Mutating a minibinder against a bdelloid fascin-like domain

The target is a fascin-like domain-containing protein from Bdelloidea.

Target sequence: MYDSYSNQDFDPSDQYYIKAFHGRYIAAHPDGLLVTDDDDIKHHDIQWRIIPCDNNRVALQIVKHQKYLSTEDHGTVRCFDDNVNNDSLWEMKQLENGKYAFRSCYGRWLNATGMTDDNPPETQPHLFANKEHHHQHAQFDVIPVKQ

Starting binder sequence: MKVKTEEYEAEAYKDFFRFRFSVGKGRYRYILFPYEAEDEEEAKRKLKEAAPSVLRRKKRVLKYYEENR

Co-folded model of the target and the binder:
């Protein structure tokens, strides 16, 4: 019963877009930094594999660079790990509104910040894993890639 | 608040520090580090505490640019 909501809906051979609340996609640059800066769905570094792992957790692998989304206790995120480790394991929870939230091994939720809510026009929208609750900024659409 | 050293420029925003560093050829990259602080003195202290972690990540980012010139 409790195993079904993250592992059974996602085939590890399929690819997905992960879309933040503001409509932009989670992207991984080849240097390992993360942003939500591109709504062009044909851009390959916005395509992710969702790989079922032990204890109803998933690894999130950027398809183009084959690296894993990972975090640290203070909530910075990175995408340059070659192998799955504890920092790259996420609980993937399906919410009643059909969106998903991702909880790190440190117990906090992946979230996107809004550019319009902050003062820094020269920064890109950014991603952290530092929220104690999965409010709207921590809720993502997971969209199958079709082509 | 802004802090500039030989290795980076850092600026404090409401919910994060922004560290800026050159990756060569006139290009810059940014590492963002979340924080909470009640006043500027606490923010300055937390920025100093964050810098070693940011510099380790900067080193990994720069490795990509060195390997992919």
């Amino acid at each position: 019963m409790y195993d079904s909501y993250s592992n059974q809906d996602f085939d590890p051979s399929d690819q997905y877009y992960i879309k933040a609340f503001h409509g932009r996609y989670i992207a991984a640059h080849p240097d390992g930094l993360l942003v939500t800066d591109d709504d062009d769905i044909k851009h390959h570094d916005i395509q992710w594999r969702i790989i079922p792992c032990d204890n109803n957790r998933v690894a999130l692998q950027i398809v183009k660079h084959q690296k894993y989304l990972s975090t640290e206790d203070h909530g910075t995120v990175r995408c340059f790990d070659d192998n799955v480790n504890n920092d790259s394991l996420w609980e993937m929870k399906q919410l009643e509104n059909g969106k998903y939230a991702f909880r790190s091994c440190y117990g906090r939720w992946l979230n996107a910040t809004g550019m319009t809510d902050d003062n820094p026009p020269e920064t890109q929208p950014h991603l952290f894993a530092n929220k104690e609750h999965h409010h709207q900024h921590a809720q993502f659409d997971v969209i199958p890639v079709k082509q | 608040m802004k802090v500039k050293t030989e290795e980076y420029e850092a600026e404090a925003y409401k919910d994060f520090f922004r560290f800026r560093f050159s990756v060569g050829k006139g290009r810059y990259r940014y590492i963002l580090f979340p924080y909470e602080a009640e006043d500027e003195e606490e923010a300055k202290r937390k920025l100093k505490e964050a810098a070693p972690s940011v510099l380790r990540r900067k080193k990994r980012v720069l490795k990509y640019y060195e390997e992919n010139r």

Every structure and effect described here is computed rather than measured, with outcomes resting on how a predicted interface scores.

1. Q: How does the starting binder fare with valine in place of Phe33, on strand 4, and tryptophan in place of Tyr64, on the helix? A: The mutant ranks higher and becomes the running best, carrying both mutations forward. Trp64 keeps the tyrosine's contacts with target Pro30 and Asp31, and its larger ring also reaches His29 and His43. Val33 stays against target His74 but leaves Thr76, which now forms a hydrogen bond with the backbone of binder Leu32. Either broader ring contact or a better seated strand could explain the gain.

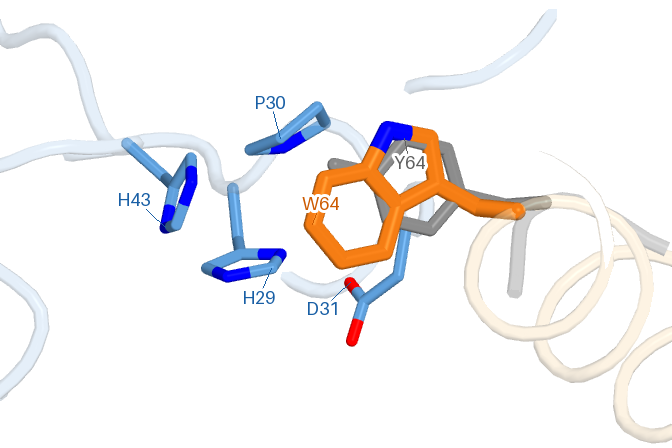
Tryptophan (orange) in place of Tyr64 (gray), with target His29, Pro30, Asp31 and His43 in blue. In every panel, a dashed line is a polar contact in that particular model; the discussion ignores those that don't recur across predictions.

2. Q: What happens with isoleucine in place of Phe16, on strand 3, and methionine in place of Tyr65, on the helix? A: This mutant scores far below the running best, and its position on the target is uncertain. Previously, Phe16 lies against target Asn119, Thr123 and Phe128, while Tyr65 hydrogen-bonds to target Asp31. Methionine lacks the hydroxyl for that bond, a plausible cost, but the two mutations cannot be judged separately.

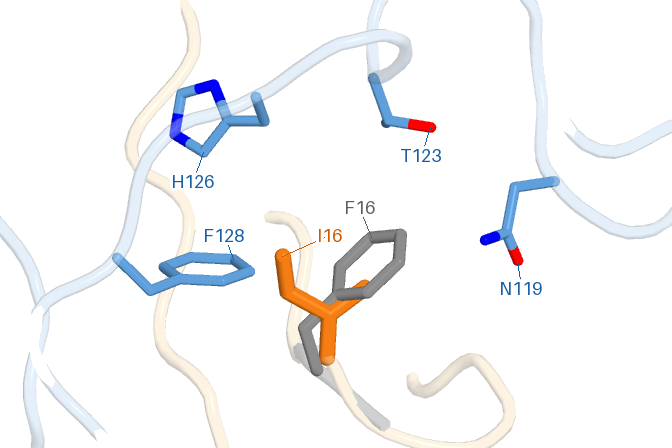
Isoleucine in place of Phe16, overlaid on the earlier pose beside target Asn119, Thr123, His126 and Phe128.

3. Q: What is the effect of histidine in place of Phe16 together with arginine in place of Trp64? A: The pair is predicted to be very damaging, and no reliable binding arrangement emerges. Histidine offers a smaller, more polar ring where phenylalanine meets target Phe128. Arginine substitutes a flexible, charged chain for the flat surface covering target His29, Pro30 and Asp31. Losing nonpolar contact at either site may be responsible.

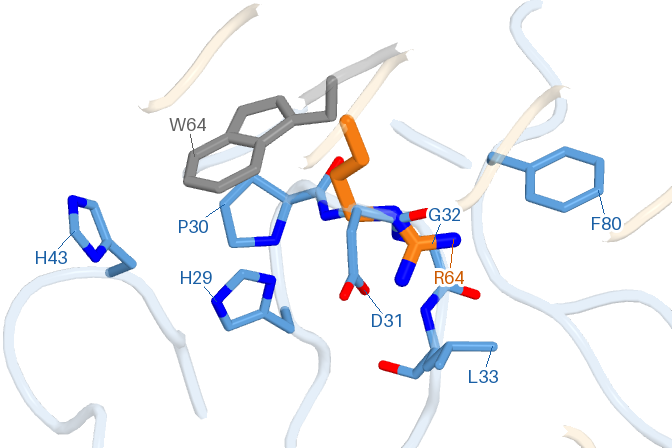
Arginine in place of Trp64, superimposed on the earlier pose near target His29, Pro30, Asp31 and His43.

4. Q: How does the binder respond to phenylalanine in place of Tyr13, in a loop, and arginine in place of Tyr30, on strand 4? A: It ranks far lower than the running best. Phe13 keeps target Pro120 and adds Thr123, while Arg30 still touches target Glu122 and gains a hydrogen bond to its backbone. Elsewhere, binder Leu32 loses target Thr123, and binder Arg57 loses target Phe80. These mixed changes do not readily explain so large a drop.

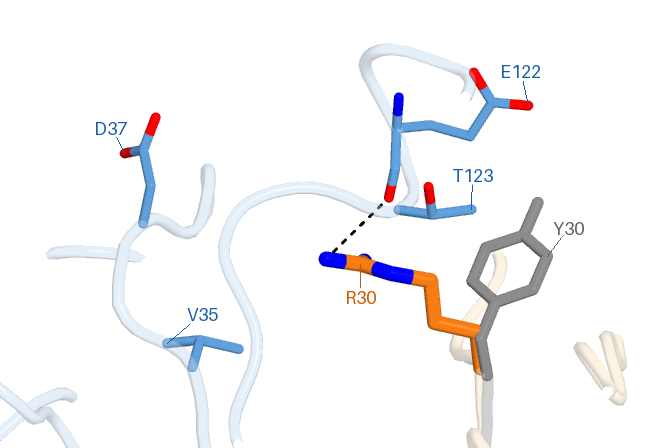
Arginine in place of Tyr30, with target Val35, Asp37, Glu122 and Thr123.

5. Q: What follows from valine in place of Leu32, on strand 4, and phenylalanine in place of Tyr65? A: Affinity is expected to be greatly reduced, and the mutant cannot be placed with confidence. In the running best, the Leu32 side chain nestles among target Thr123, His126 and Phe128, which the shorter valine may struggle to reach. Phenylalanine preserves the ring at position 65 but cannot hydrogen-bond to target Asp31. Either loss could matter.

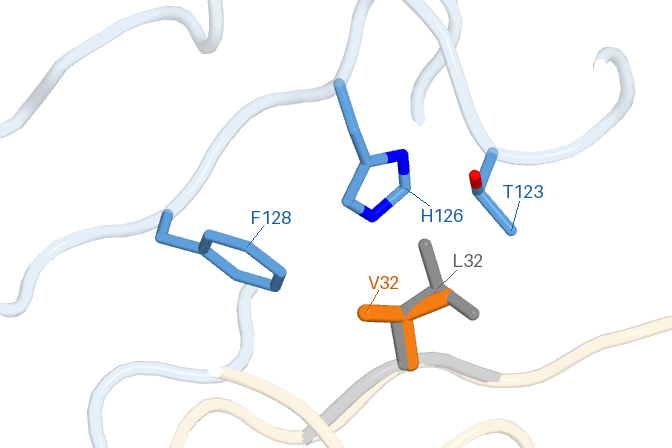
Valine in place of Leu32, laid over the earlier pose with target Thr123, His126 and Phe128.

6. Q: What does lysine in place of Arg60, on the helix, do on its own? A: It is predicted to impair binding. Lysine still rests against target Phe80, but the hydrogen bond that arginine makes to that residue's backbone disappears. Since both side chains are positive, the difference probably lies in arginine's longer reach and its flat guanidinium group, which offers several hydrogen-bond donors.

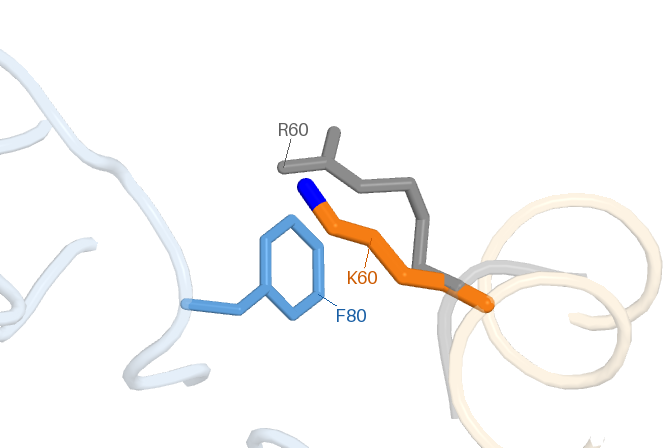
Lysine in place of Arg60, next to target Phe80.

7. Q: Where does a mutant with leucine in place of Phe16 and leucine in place of Arg60 rank? A: It ranks far lower, without a dependable model of the complex. Leucine keeps position 16 hydrophobic but removes the ring beside target Phe128. At position 60, its side chain cannot donate a hydrogen bond to the backbone of target Phe80. That loss fits the lysine result, although its share of this decline is unknown.

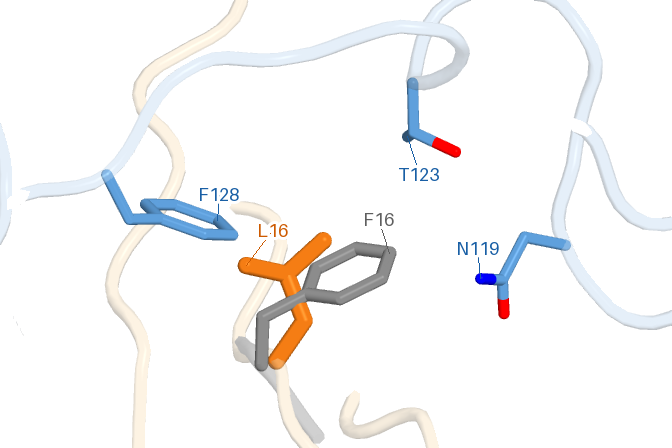
Leucine in place of Phe16, set onto the earlier pose among target Asn119, Thr123 and Phe128.

8. Q: What comes of arginine in place of Phe16 and isoleucine in place of Val61, on the helix? A: The combination scores far below the running best, and how it would sit on the target is unresolved. Arginine brings a charge to the uncharged patch around target Thr123 and Phe128. Isoleucine adds bulk where Val61 already meets target Asp31 and Leu33. A poorly accommodated charge and crowding are both possible causes.

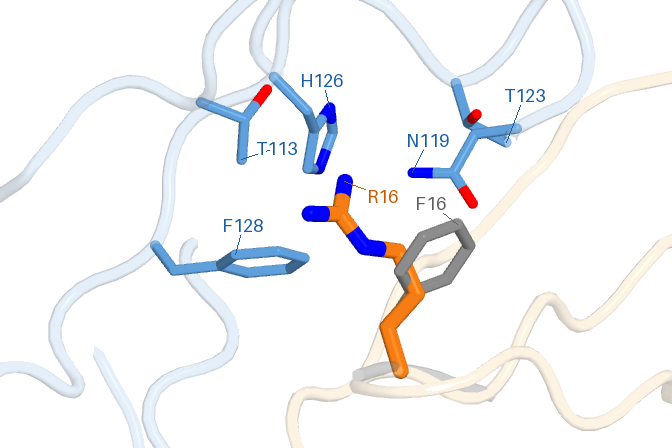
Arginine in place of Phe16, overlaid on the earlier pose near target Asn119, Thr123, His126 and Phe128.

9. Q: How do two helix mutations, tyrosine in place of Arg57 and arginine in place of Lys58, affect the design? A: They are predicted to improve binding, and both pass into the new running best. Tyr57 gives up arginine's hydrogen bonds to target Thr76 and the Val77 backbone, but lies against Glu72, Thr76, Arg78 and Phe80 and hydrogen-bonds to Arg78. Removing a positive charge near target Arg78 may help. Binder Arg56 also gains a salt bridge to target Glu72, and binder Ser53 a hydrogen bond to target His74. Position 58 has no consistent target contact before or after, so tyrosine is the likelier contributor, though it is not tested alone.

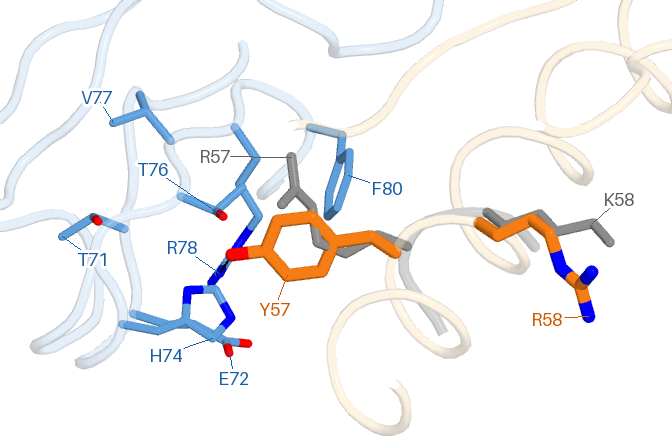
Tyrosine in place of Arg57 and arginine in place of Lys58, with target Glu72, His74, Thr76, Arg78 and Phe80.

10. Q: What is the result of valine in place of Arg56, on the helix? A: This single mutation is expected to reduce affinity sharply. The salt bridge to target Glu72 vanishes, and the short, neutral valine finds no lasting partner. Binder Tyr57 also slips away from target Glu72 and Thr76. New contacts along strand 4 do not compensate, which suggests that the charge pair helps hold the helix in position.

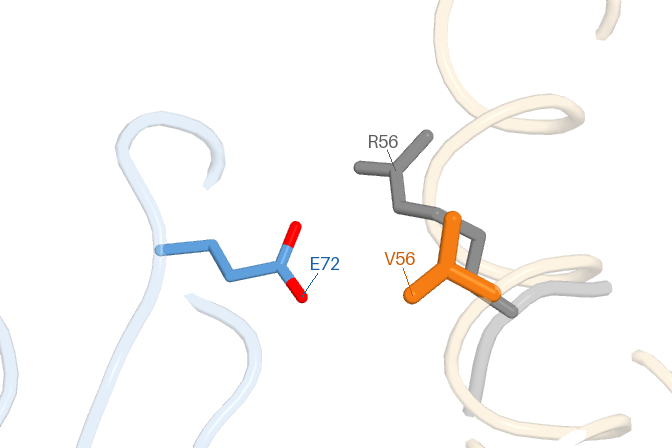
Valine in place of Arg56, shown with target Glu72.

11. Q: How does the design fare with glutamate in place of Tyr30 and methionine in place of Leu32? A: It ranks far lower than the running best. Glu30 leaves target Glu122, perhaps through repulsion between like charges, and only grazes target Leu33. Met32 retains the backbone hydrogen bond to target Thr76 and the contacts with His126 and Phe128, and adds Thr123. Binder Tyr57 meanwhile loses much of its packing. Suspicion falls more on position 30, but methionine is not cleared.

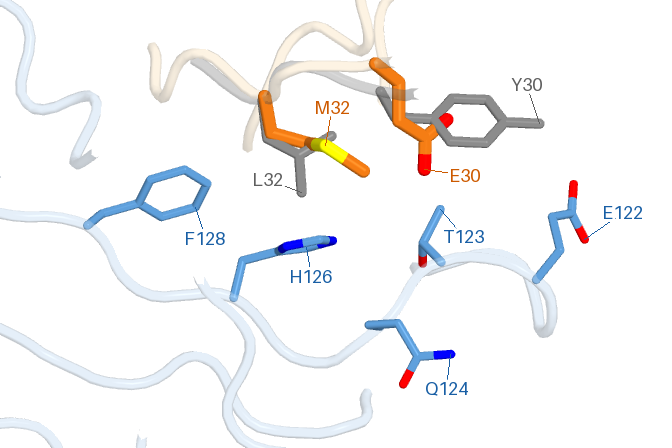
Glutamate in place of Tyr30 and methionine in place of Leu32, with target Glu122, Thr123, His126 and Phe128.

12. Q: What happens when isoleucine in place of Tyr30 is the only mutation? A: It is predicted to be severely damaging. Isoleucine loses the contact with target Glu122 and merely brushes target Leu33. The effect extends to the helix, where binder Arg56 and Tyr57 both part from target Glu72, although binder Arg60 gains a salt bridge to target Asp81. Hydrophobicity alone seems insufficient here, and the long aromatic side chain may help set the binder's orientation.

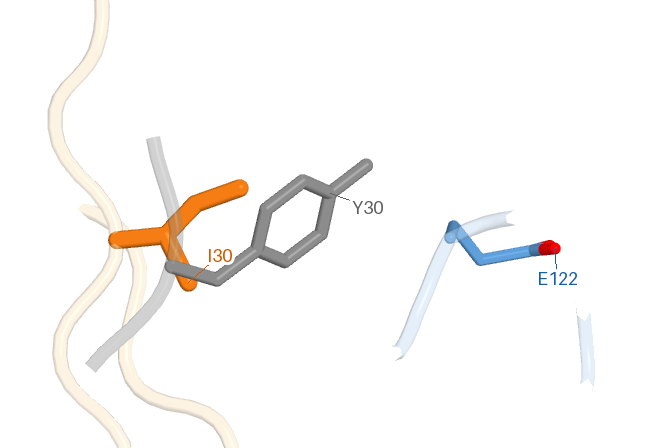
Isoleucine in place of Tyr30, shown with target Glu122.

13. Q: How does leucine in place of Tyr57 compare with the running best? A: It scores above it, so this mutant takes over as the running best. Leu57 keeps target Glu72 and Phe80 while giving up Thr76 and Arg78, including the hydrogen bond to the latter. That bond therefore appears dispensable. A compact nonpolar side chain that favors helices may suit the site better, though the contacts alone do not explain the gain.

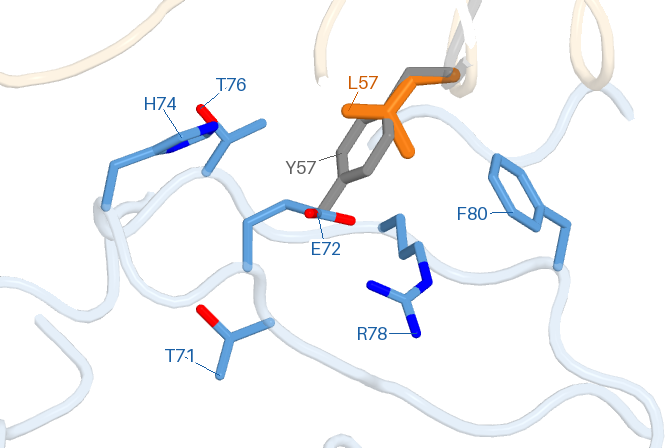
Leucine in place of Tyr57, with target Glu72, Thr76, Arg78 and Phe80.

14. Q: What is the effect of threonine in place of Phe16 and threonine in place of Arg29, on strand 4? A: The pair is predicted to be tolerated, ranking about level with the running best, which stays unchanged. Thr16 only skims target Pro125 and Phe128. Thr29 loses the salt bridge to target Asp31 and hardly reaches Asp31 or Leu33. New contacts, of binder Tyr30 with target Thr123 and binder Leu57 with target Arg78, may compensate. Phe16 thus seems replaceable, and the earlier drops involving it may reflect the particular substitutes or their partner mutations.

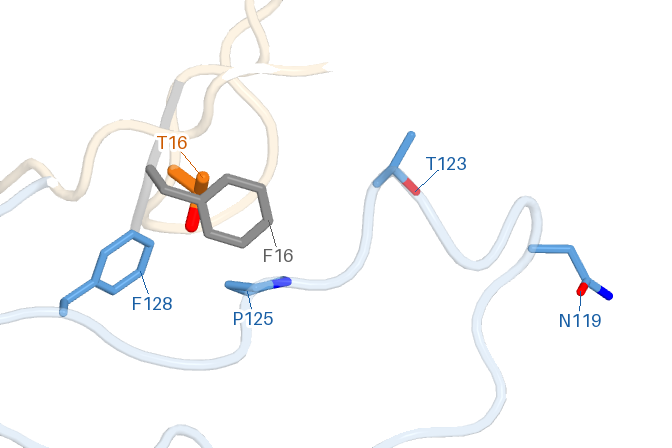
Threonine in place of Phe16, with target Asn119, Thr123, Pro125 and Phe128.

15. Q: What do asparagine in place of Arg29 and isoleucine in place of Trp64 do together? A: They are predicted to impair binding greatly. Asn29 exchanges the salt bridge to target Asp31 for a hydrogen bond and loses Leu33. Ile64 touches target Asp31 and Phe80 but no longer covers His29 and Pro30. Because the previous mutant copes without Arg29, losing the tryptophan ring is the more probable cause, though that remains an inference.

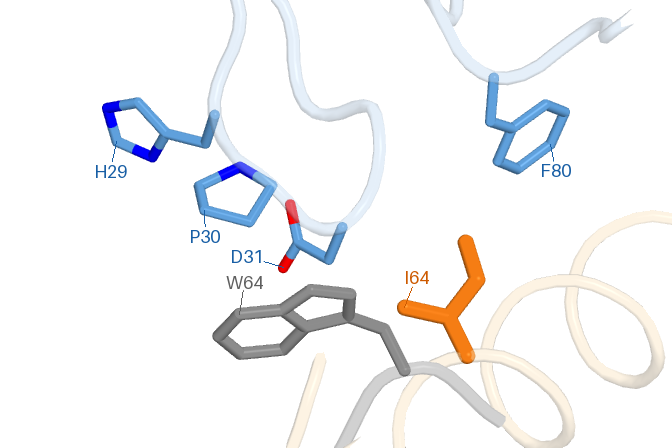
Isoleucine in place of Trp64, with target His29, Pro30, Asp31 and Phe80.

16. Q: How does the binder fare with glutamate in place of Tyr13 and glutamine in place of Pro34, on strand 4? A: The mutant scores far below the running best and has no trustworthy placement on the target. Beforehand, Tyr13 leans on target Pro120, and Pro34 fits against target Gly75, Phe128 and Asn130. Both mutations trade a ring for a flexible polar chain, which may spoil either fit, and losing proline also loosens the backbone.

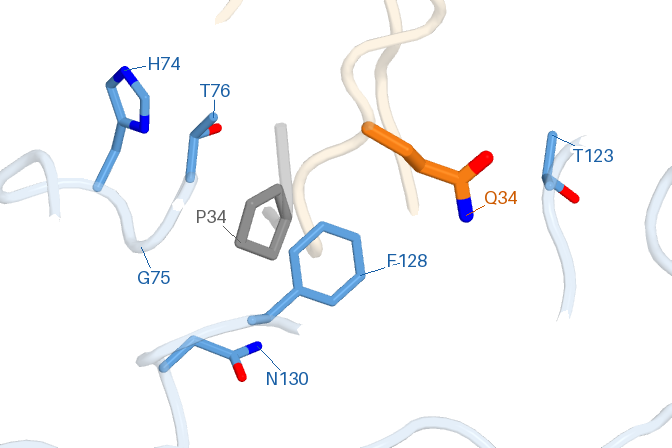
Glutamine in place of Pro34, superimposed on the earlier pose with target Gly75, Thr76, Phe128 and Asn130.

The overall best is mutant 13, which ranks far higher than the starting design and has a confidently predicted interface. It carries valine in place of Phe33, leucine in place of Arg57, arginine in place of Lys58 and tryptophan in place of Tyr64.

Final binder sequence: MKVKTEEYEAEAYKDFFRFRFSVGKGRYRYILVPYEAEDEEEAKRKLKEAAPSVLRLRKRVLKWYEENR

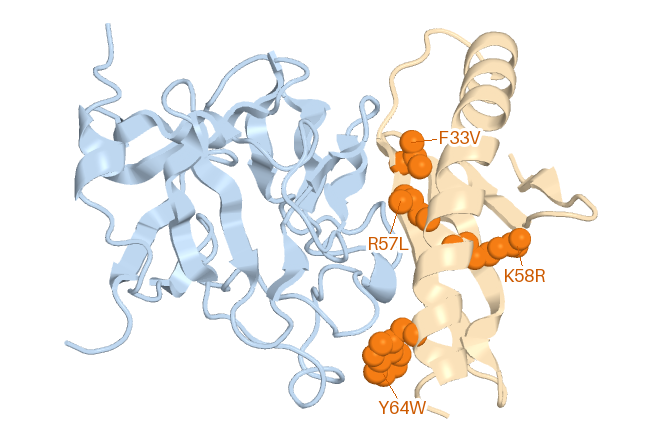
The final complex, with the target in pale blue, the binder in pale orange and side chains that differ from the start as orange spheres.

Against this target, the predictions favor an interface carried by the binder's helix and strand 4. Single mutations give the clearest support to Arg56 for a salt bridge to target Glu72, Tyr30 for a ring against target Glu122, and Arg60 for a hydrogen bond to the backbone of target Phe80. At position 57, they prefer a compact, nonpolar leucine against target Glu72 and Phe80.

Paired mutations more tentatively favor a broad aromatic at binder position 64 over target His29, Pro30 and Asp31, a tyrosine at 65 to hydrogen-bond with target Asp31, and a small valine at 33 beside target His74. They also support keeping binder Leu32 and Pro34 against target Phe128, and Tyr13 against target Pro120. Binder Phe16 and Arg29 can both give way to threonine, although every other mutant altering them ranks far lower.

The changes to avoid, on these predictions, are removing the charge at 56, replacing the ring at 30, swapping Arg60 even for lysine and, less certainly, giving up the aromatic surface at 64 or the hydroxyl at 65.